# Nanobody design against an AraC/XylS-type helix-turn-helix protein

The target is a Bacteroidota protein containing an AraC/XylS-type helix-turn-helix domain, a fold known for DNA recognition. The site was largely helical, mixing aromatic, polar and charged side chains.

Target sequence, possibly a single domain: MKPPKIQSNREKTLSVQQYILDNLEDPRLGGLRELSERFYITAKTLNRVFKKEFHHTIPQFIKERRLQQAYKLLSQEGKQVQEVAILIGYTTADSFSKAFKKKFGQLPGSLKRIP

Starting nanobody: QVQLQESGGGTVQPGGSLKLSCSAAPEIASRINIMGWFRQAPGQEREFVAGIYLDIGKTYYADSVKGRFTISRDNAMNAVYLQMNSVKAEDTAVYYCAATARLKFSRDEEDYDYWGQGTQVTVSS

Here is the predicted structure of the unmutated complex.
């Protein structure tokens, strides 16, 4: 027997988005089985609705948000490039630097600290 | 229903300054990641002017306005501003505020989800 209080797939997907933002540092983030079970939505439906709402697949969304977080850490906190790469889940500073430059048009080591 | 509201348009002399404002309605403010300004002069296509990542503050400018215009944000007010300095006759246009939930910056108007109604800026001697 299912209760009448049913969250819509859109509401569940918004909750997934917030969960992702709250857990960006977790290297296991984005596992569709866990998200599907946690939020009571099939992986297929979640992927479709998430892309519709956020213009990105879940992996793309995580990647883009982690790179934005890296920009903030480098520009505002003065962290080292290799330190930031590890914090946001890259295995090497080189792969991080390539992704960062592709997104922002400059290498992570070239960022000036924001006063 | 108004999701983006521009203000601050008007007439300004060449070499003068003007500040445009745009506020985002609360129902979209939590979903948008990039806001920007486009402009359209009579008989021309709408063109990108300036953009900003709301979360991190990184800015982008059309070459024609670099050094003269500054985009800024006030996240507490869900607003962005365009400070227009050293204005020229070719800056005369309707200026539109735009916003998107996308996380990749784009100068292409097709990539923006929300649009204001526009505010007229007229540079006249």
């Amino acid at each position: 027997m299912k209760p009448p209080k049913i969250q819509s797939n859109r509401e569940k997907t918004l909750s997934v988005q917030q969960y992702i933002l709250d857990n960006l540092e977790d290297p296991r983030l984005g596992g569709l089985r866990e998200l599907s079970e946690r939020f009571y939505i099939t992986a297929k439906t979640l992927n479709r609705v998430f892309k519709k709402e956020f213009h990105h697949t879940i992996p793309q969304f995580i990647k883009e948000r982690r790179l934005q977080q890296a920009y903030k850490l480098l520009s505002q906190e003065g962290k080292q490039v290799q330190e930031v790469a590890i914090l946001i889940g890259y295995t090497t500073a080189d792969s991080f630097s390539k992704a960062f430059k592709k997104k922002f048009g400059q290498l992570p080591g070239s960022l000036k600290r924001i006063p | 229903q108004v999701q983006l509201q521009e203000s601050g348009g008007g007439t300004v002399q060449p070499g003068g300054s003007l500040k445009l404002s745009c506020s985002a309605a609360p129902e979209i403010a939590s979903r948008i990641n990039i806001m920007g300004w486009f402009r359209q002069a009579p008989g021309q296509e709408r063109e990108f002017v300036a953009g900003i990542y709301l979360d991190i503050g990184k800015t982008y400018y059309a070459d024609s306005v670099k050094g003269r215009f500054t985009i800024s944000r006030d996240n507490a007010m869900n607003a962005v501003y365009l400070q227009m300095n050293s204005v020229k006759a070719e800056d005369t246009a309707v200026y539109y505020c735009a916003a998107t939930a996308r996380l990749k910056f784009s100068r292409d108007e097709e990539d923006y989800d929300y649009w204001g109604q526009g505010t007229q800026v007229t540079v006249s001697s």

Numbering is sequential along each chain, not by an antibody scheme. Every complex described here was modeled, and every outcome is a prediction rather than a measurement. Mutations always refer to the nanobody, and each candidate was built from and compared with the best design so far.

## 1. A101P

Ala101 in CDR3 grazed target Glu53, Phe54 and His55. Proline was computed to be unfavorable, and the complex had no reliable pose. Its ring may have constrained the loop awkwardly in this background.

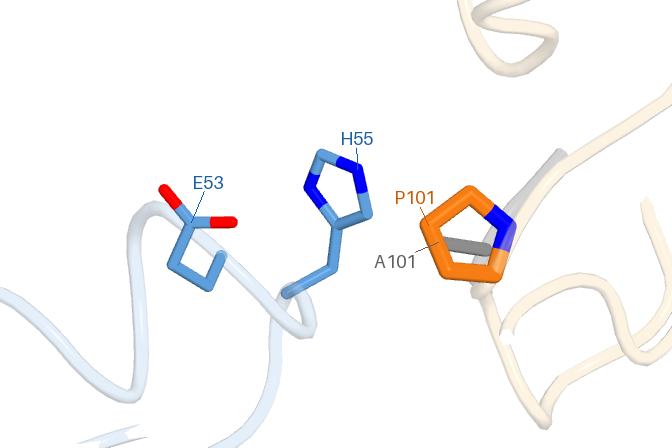
A101P beside target Glu53 and His55, with the old side chain gray, the new one orange and target residues blue. Throughout, dashed lines are the polar contacts of just the one model drawn; the description keeps to bonds found in a majority of the models.

## 2. N33L, Y53D, L103F

Asn33 (CDR1) hydrogen-bonded to target Arg65. Tyr53 (CDR2) lay against target Gln68 and Phe104 and hydrogen-bonded to Lys103. Leu103 (CDR3) nestled among target His56, Phe61, Glu64 and Arg65, with backbone hydrogen bonds to His56 and Lys103.

Predicted affinity decreased, and no dependable pose emerged. Losing a polar side chain, removing a ring or enlarging the leucine could each have contributed.

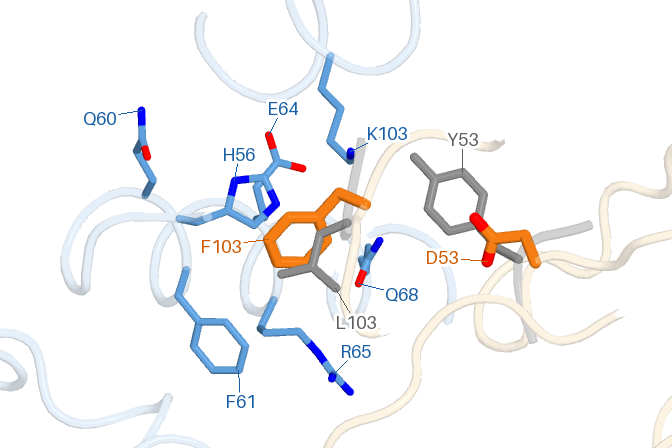
L103F and Y53D with target His56, Phe61, Glu64, Arg65, Gln68 and Lys103.

## 3. D55A

Asp55 in CDR2 only brushed target Gln68 and Lys72. Even so, predicted affinity decreased sharply, and the placement became uncertain. The carboxylate probably complemented nearby positive charge, which can matter without close contact.

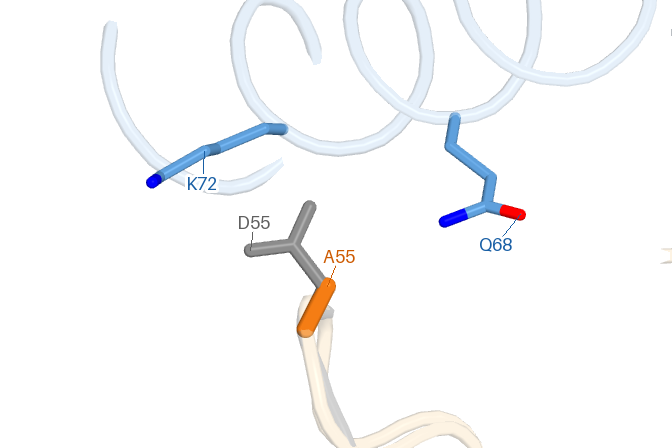
D55A, overlaid on the earlier pose, near target Gln68 and Lys72.

## 4. R31K, N33L

In CDR1, Arg31 sat near the like-charged target Arg10, while Asn33 hydrogen-bonded to target Arg65. The pair was computed to be strongly unfavorable, with no trustworthy pose. Lysine would retain any repulsion and leucine's side chain cannot hydrogen-bond, though their effects were not separated.

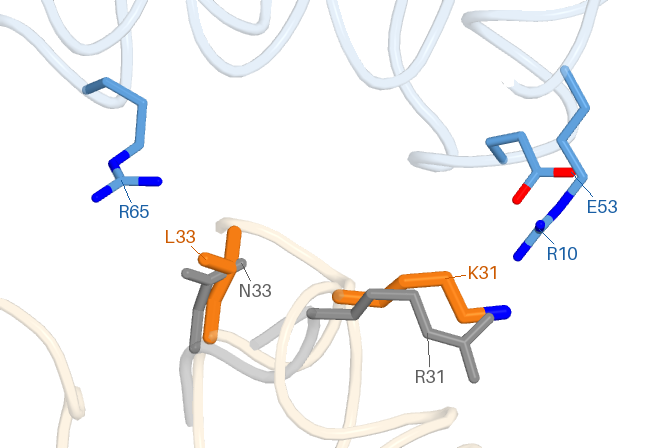
R31K and N33L with target Arg10, Glu53 and Arg65.

## 5. N33D, I56A

Asn33 had its hydrogen bond to target Arg65, and Ile56 in CDR2 rested on target Gln68, Tyr71 and Phe104. Predicted affinity increased greatly, and both mutations were carried forward.

Asp33 hydrogen-bonded to target Gln68. Ala56 lost target Phe104 but kept the other two contacts and added a backbone hydrogen bond to Gln76. In CDR1, Ser30 gained a backbone hydrogen bond to target Gln17, and Arg31 settled against target Leu14 and Phe54. An acid near target Arg65 plausibly helped, but neither mutation was tested alone.

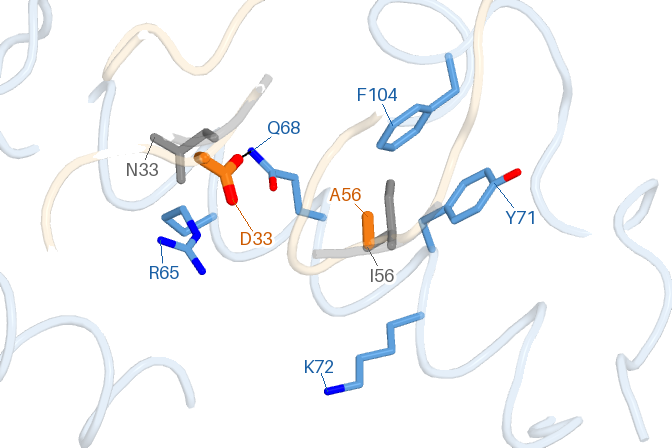
I56A and N33D with target Arg65, Gln68, Tyr71, Lys72 and Phe104.

## 6. R102T

Arg102 in CDR3 leaned on target His55. With threonine, predicted affinity decreased. The contact persisted, so the interface offered no clear explanation, although arginine's length or charge may have mattered.

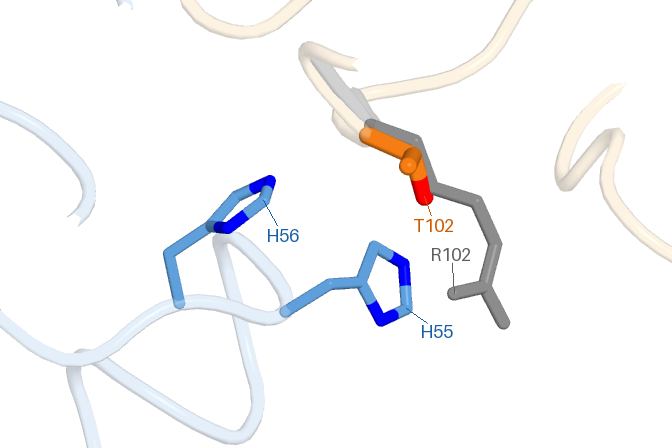
R102T beside target His55 and His56.

## 7. G57S, Y60H

Both CDR2 residues were peripheral, Gly57 skimming target Tyr71 and Tyr60 skimming target Lys103 and Phe104. The combination was computed to be highly unfavorable and could not be placed reliably. Such faint contacts hardly explained this, and the loop's own shape may have suffered.

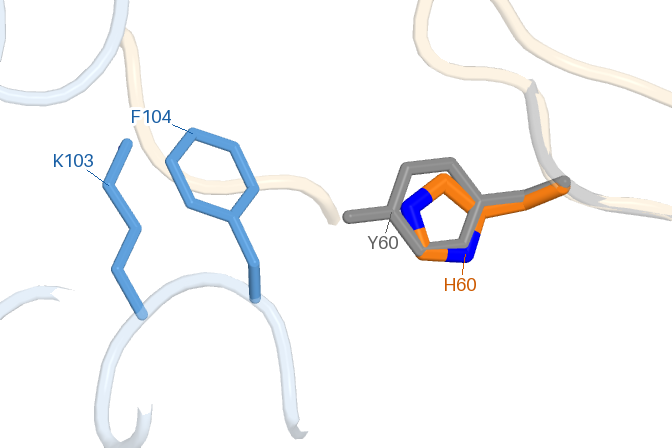
Y60H, overlaid on the earlier pose, near target Lys103 and Phe104.

## 8. R31F, Y53W

Arg31, still near target Arg10, now lay along Leu14 and Phe54 and formed a salt bridge with Glu53. Tyr53 contacted target Gln68, Lys103 and Phe104, hydrogen-bonding to the lysine. Predicted affinity decreased steeply.

Phe31 kept only target Phe54, and Trp53 retained the packing without the hydrogen bond. Ser30 also lost its bond to target Gln17, and Leu103 its contact with target Arg65. Aromatic bulk apparently could not replace the polar interactions.

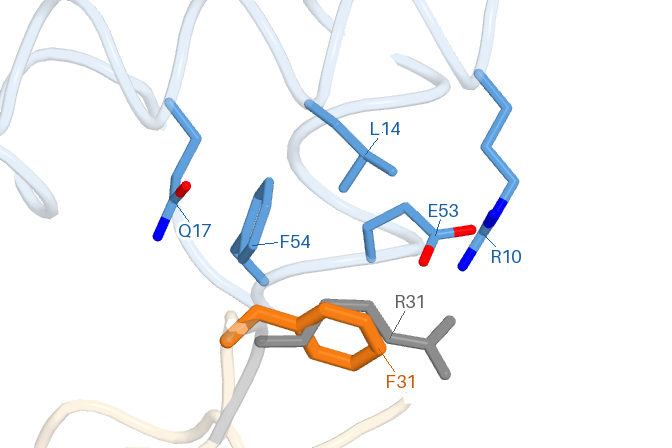
R31F with target Arg10, Leu14, Gln17, Glu53 and Phe54.

## 9. R31F, K58M

Arg31 paired with target Glu53, while Lys58 in CDR2 lay across target Tyr71 and Phe104 and hydrogen-bonded to Gln106. A large decrease in predicted affinity followed, without a credible pose. Both replacements kept hydrocarbon surface but removed a charged tip, a possible cause at either position.

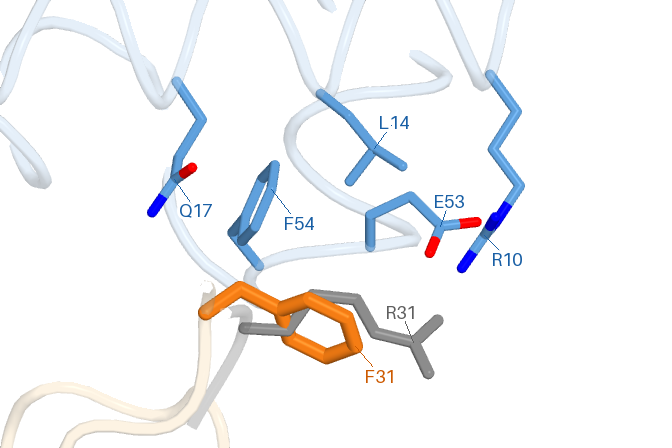
R31F amid target Arg10, Leu14, Glu53 and Phe54.

## 10. L103F

Leu103 sat among target His56, Phe61, Glu64 and Arg65. On its own, phenylalanine was computed to be very unfavorable, leaving the pose unresolved. The larger, rigid ring probably fitted this space less well than branched leucine.

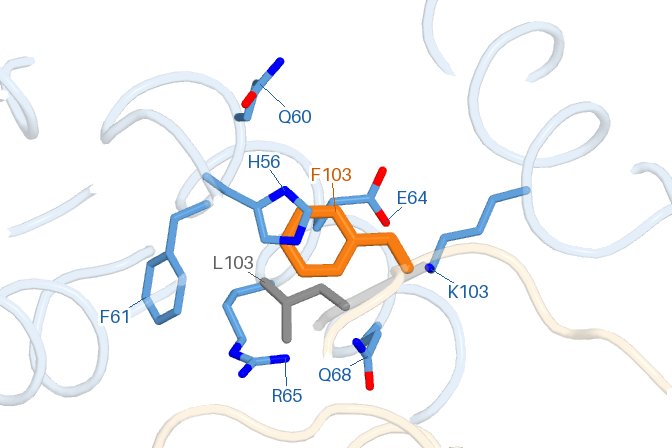
L103F with target His56, Phe61, Glu64, Arg65 and Lys103.

## 11. Y53L, K58M, D113Q

Tyr53, Lys58 and Asp113 (CDR3) each combined packing with a hydrogen bond, to target Lys103, Gln106 and His55 respectively. Predicted affinity decreased markedly, and no convincing pose was found. Leucine and methionine could not supply the first two bonds and glutamine removed a charge, so several causes were plausible.

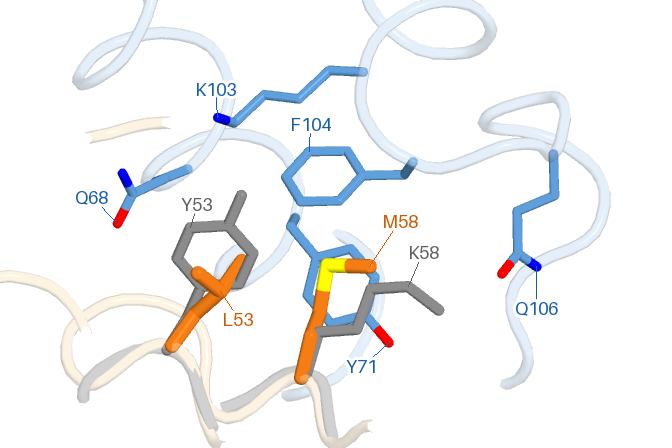
Y53L and K58M, overlaid on the earlier pose, with target Gln68, Tyr71, Lys103, Phe104 and Gln106.

## 12. Y53W, K104Y

Tyr53 contacted target Gln68, Lys103 and Phe104, whereas the nanobody's Lys104 in CDR3 scarcely reached target His56 and Lys103. These mutations were computed to be strongly unfavorable, and the binding geometry was uncertain. Tryptophan lacks tyrosine's hydroxyl, and the ring at 104 may have crowded the loop.

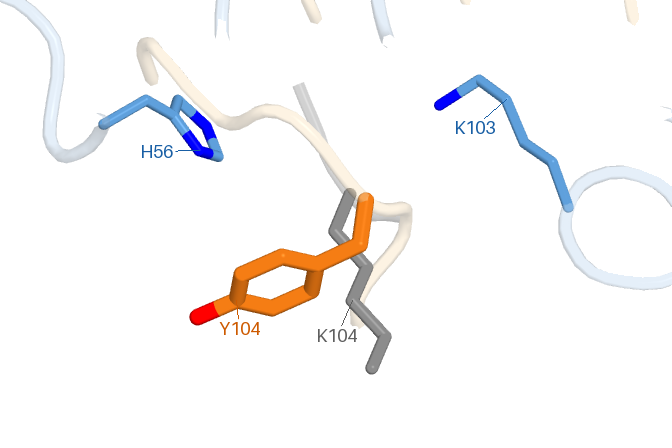
K104Y, overlaid on the earlier pose, near target His56 and Lys103.

## 13. Y53R, T100V, D113L

Tyr53 hydrogen-bonded to target Lys103. In CDR3, Thr100 grazed target His55 and Asp113 hydrogen-bonded to it. Predicted affinity decreased substantially, with no reliable pose. Arginine may have repelled the target's lysine, while valine and leucine stripped polar groups from around the histidine.

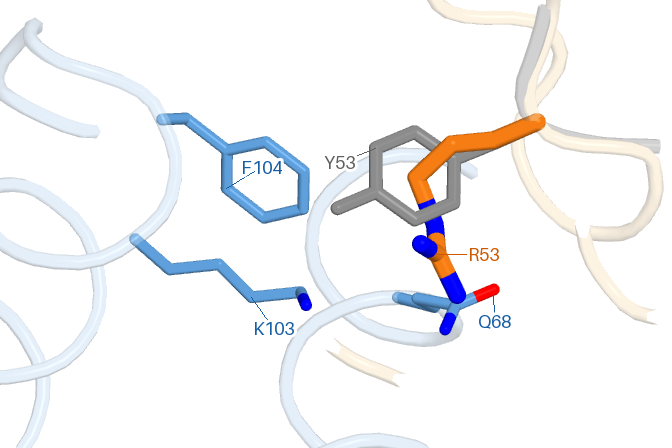
Y53R, overlaid on the earlier pose, with target Gln68, Lys103 and Phe104.

## 14. D33N, Y53M, L103F

Asp33 hydrogen-bonded to target Gln68, Tyr53 lay against target Gln68, Lys103 and Phe104, and Leu103 occupied the space by target Phe61. The set was computed to be highly unfavorable.

Asn33 bonded to target Arg65 and Gln68, but Met53 made no stable contact. Phe103 kept the packing while losing the backbone bond to target Lys103. Asp55 gained packing on target Gln68 but lost a salt bridge to Lys72, and Lys58 lost its bond to target Gln106. CDR2 seemed to have loosened, although L103F had already been costly alone.

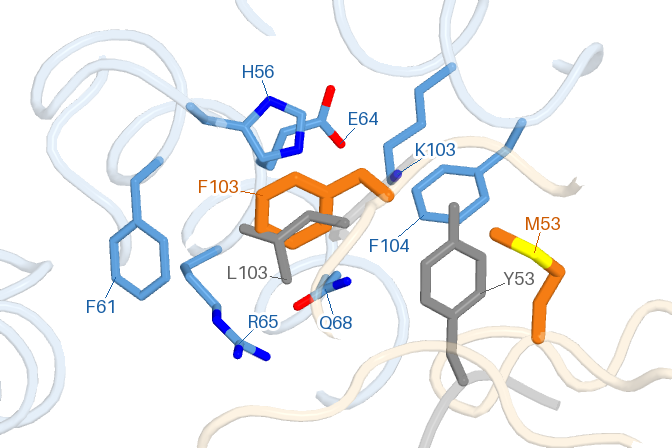
L103F and Y53M with target His56, Phe61, Glu64, Arg65, Gln68, Lys103 and Phe104.

## 15. R31S, Y53W

Arg31 spanned target Leu14, Glu53 and Phe54, and Tyr53 hydrogen-bonded to target Lys103. Predicted affinity showed a large decrease, and the complex was poorly defined. Serine lacks arginine's reach and charge, but tryptophan, present in two earlier unfavorable candidates, could equally have been responsible.

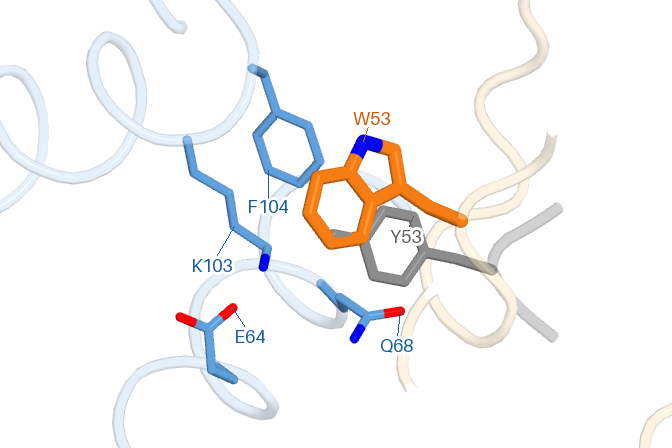
Y53W with target Glu64, Gln68, Lys103 and Phe104.

## 16. S30M, A101P, K104Q

Ser30 bonded through its backbone to target Gln17, Ala101 rested on target Phe54, and the nanobody's Lys104 just reached target His56 and Lys103. The combination was computed to be favorable and became the best design so far.

Met30 kept the backbone bond, and Pro101 contacted both target Phe54 and His55. Gln104 lay against target His56 and hydrogen-bonded to Glu64, perhaps also easing repulsion from Lys103. Proline had been unfavorable alone in the starting design, so either the background changed its effect or the other mutations outweighed it.

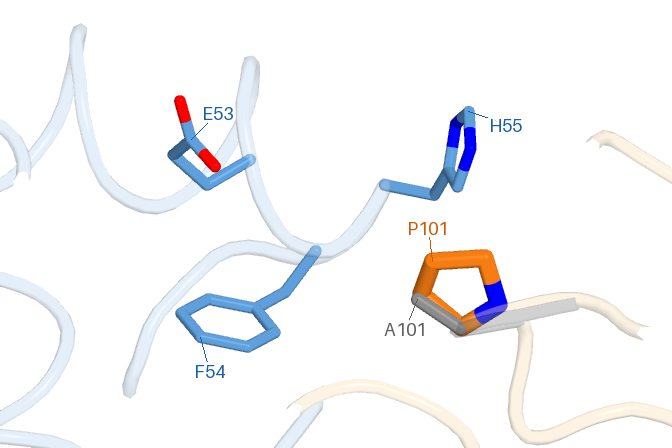
A101P with target Glu53, Phe54 and His55.

## 17. P101A, D113N

Pro101 lay against target Phe54 and His55, and Asp113 hydrogen-bonded to that histidine. Predicted affinity decreased sharply.

Ala101 retained only target His55, and Asn113 had no lasting contact. Gln104 gained a bond to the backbone of target Lys103, but Arg31 left target Leu14, and Asp33 and Tyr53 lost their hydrogen bonds to target Gln68 and Lys103. Either mutation may have shifted CDR3 enough to disturb the other loops.

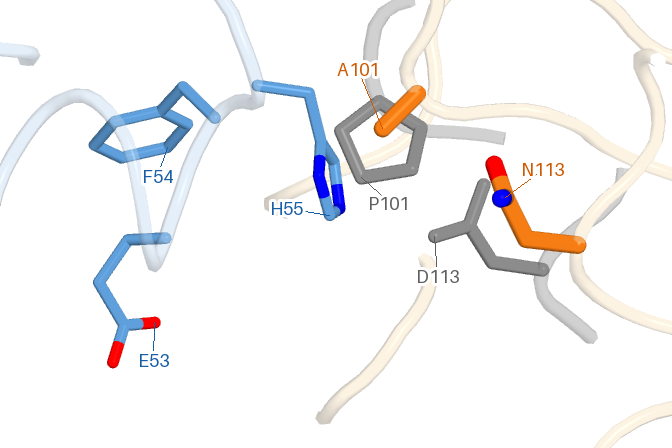
P101A and D113N with target Glu53, Phe54 and His55.

## 18. A56I

Ala56 touched target Gln68 and Tyr71. Restoring isoleucine increased predicted affinity, and the mutation was kept.

Ile56 additionally reached target Lys72 and Phe104, probably filling this partly aromatic patch better. Met30 gained packing on target Leu14, and Asp55 a hydrogen bond to target Gln68. In hindsight, N33D was the likelier source of candidate 5's gain, though the background had since changed.

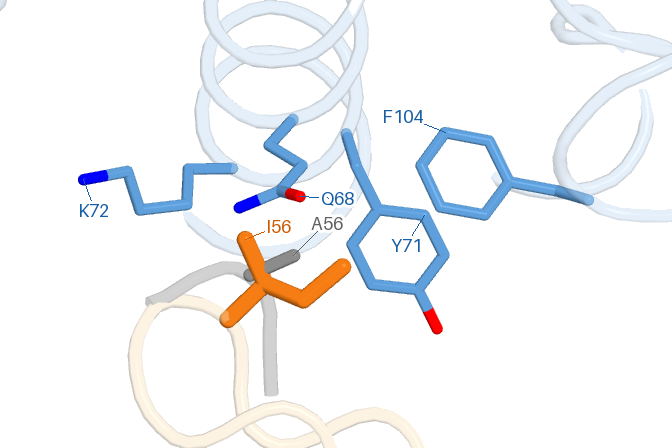
A56I with target Gln68, Tyr71, Lys72 and Phe104.

## The resulting design

Candidate 18 was the best overall, carrying S30M, N33D, A101P and K104Q. Its predicted affinity was far above that of the starting design, and its interface was modeled with confidence.

Final nanobody: QVQLQESGGGTVQPGGSLKLSCSAAPEIAMRIDIMGWFRQAPGQEREFVAGIYLDIGKTYYADSVKGRFTISRDNAMNAVYLQMNSVKAEDTAVYYCAATPRLQFSRDEEDYDYWGQGTQVTVSS

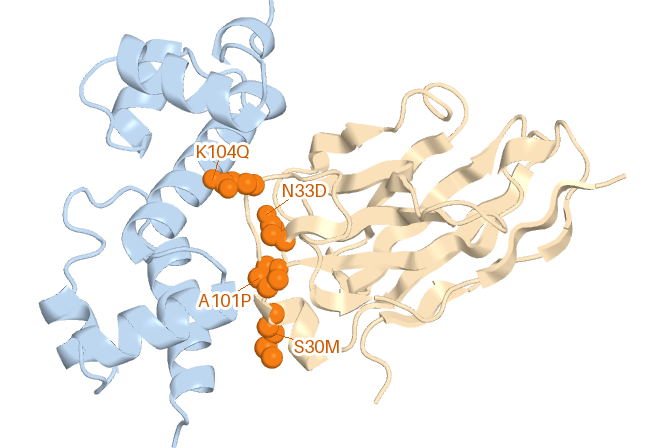
The final complex, with the target pale blue, the nanobody pale orange and side chains differing from the start as orange spheres.

## What the predictions favor

Single mutations gave the clearest guidance. The predictions favored branched aliphatic side chains at two nanobody positions: Leu103 beside target Phe61, and Ile56 against target Tyr71 and Phe104. They also preferred Arg102 to threonine beside target His55, and an acid at 55, which in the final model formed salt bridges with target Arg65 and Lys72. Asp33 likewise paired with target Arg65, though its benefit was inferred from combinations.

Combinations also supported side chains offering both packing and a polar tip: Arg31 at target Phe54 and Glu53, Tyr53 at target Lys103, Lys58 at target Tyr71 and Gln106, Gln104 at target Glu64, and Asp113 at target His55. Met30 and Pro101 added nonpolar contact, but neither was shown to help alone.

The predictions argued against phenylalanine at nanobody position 103, removing the acid at 55, and trading those polar tips for hydrophobic bulk. Every candidate that replaced Arg31 or Tyr53 was computed to be unfavorable, and even lightly contacting positions were not reliably safe to change.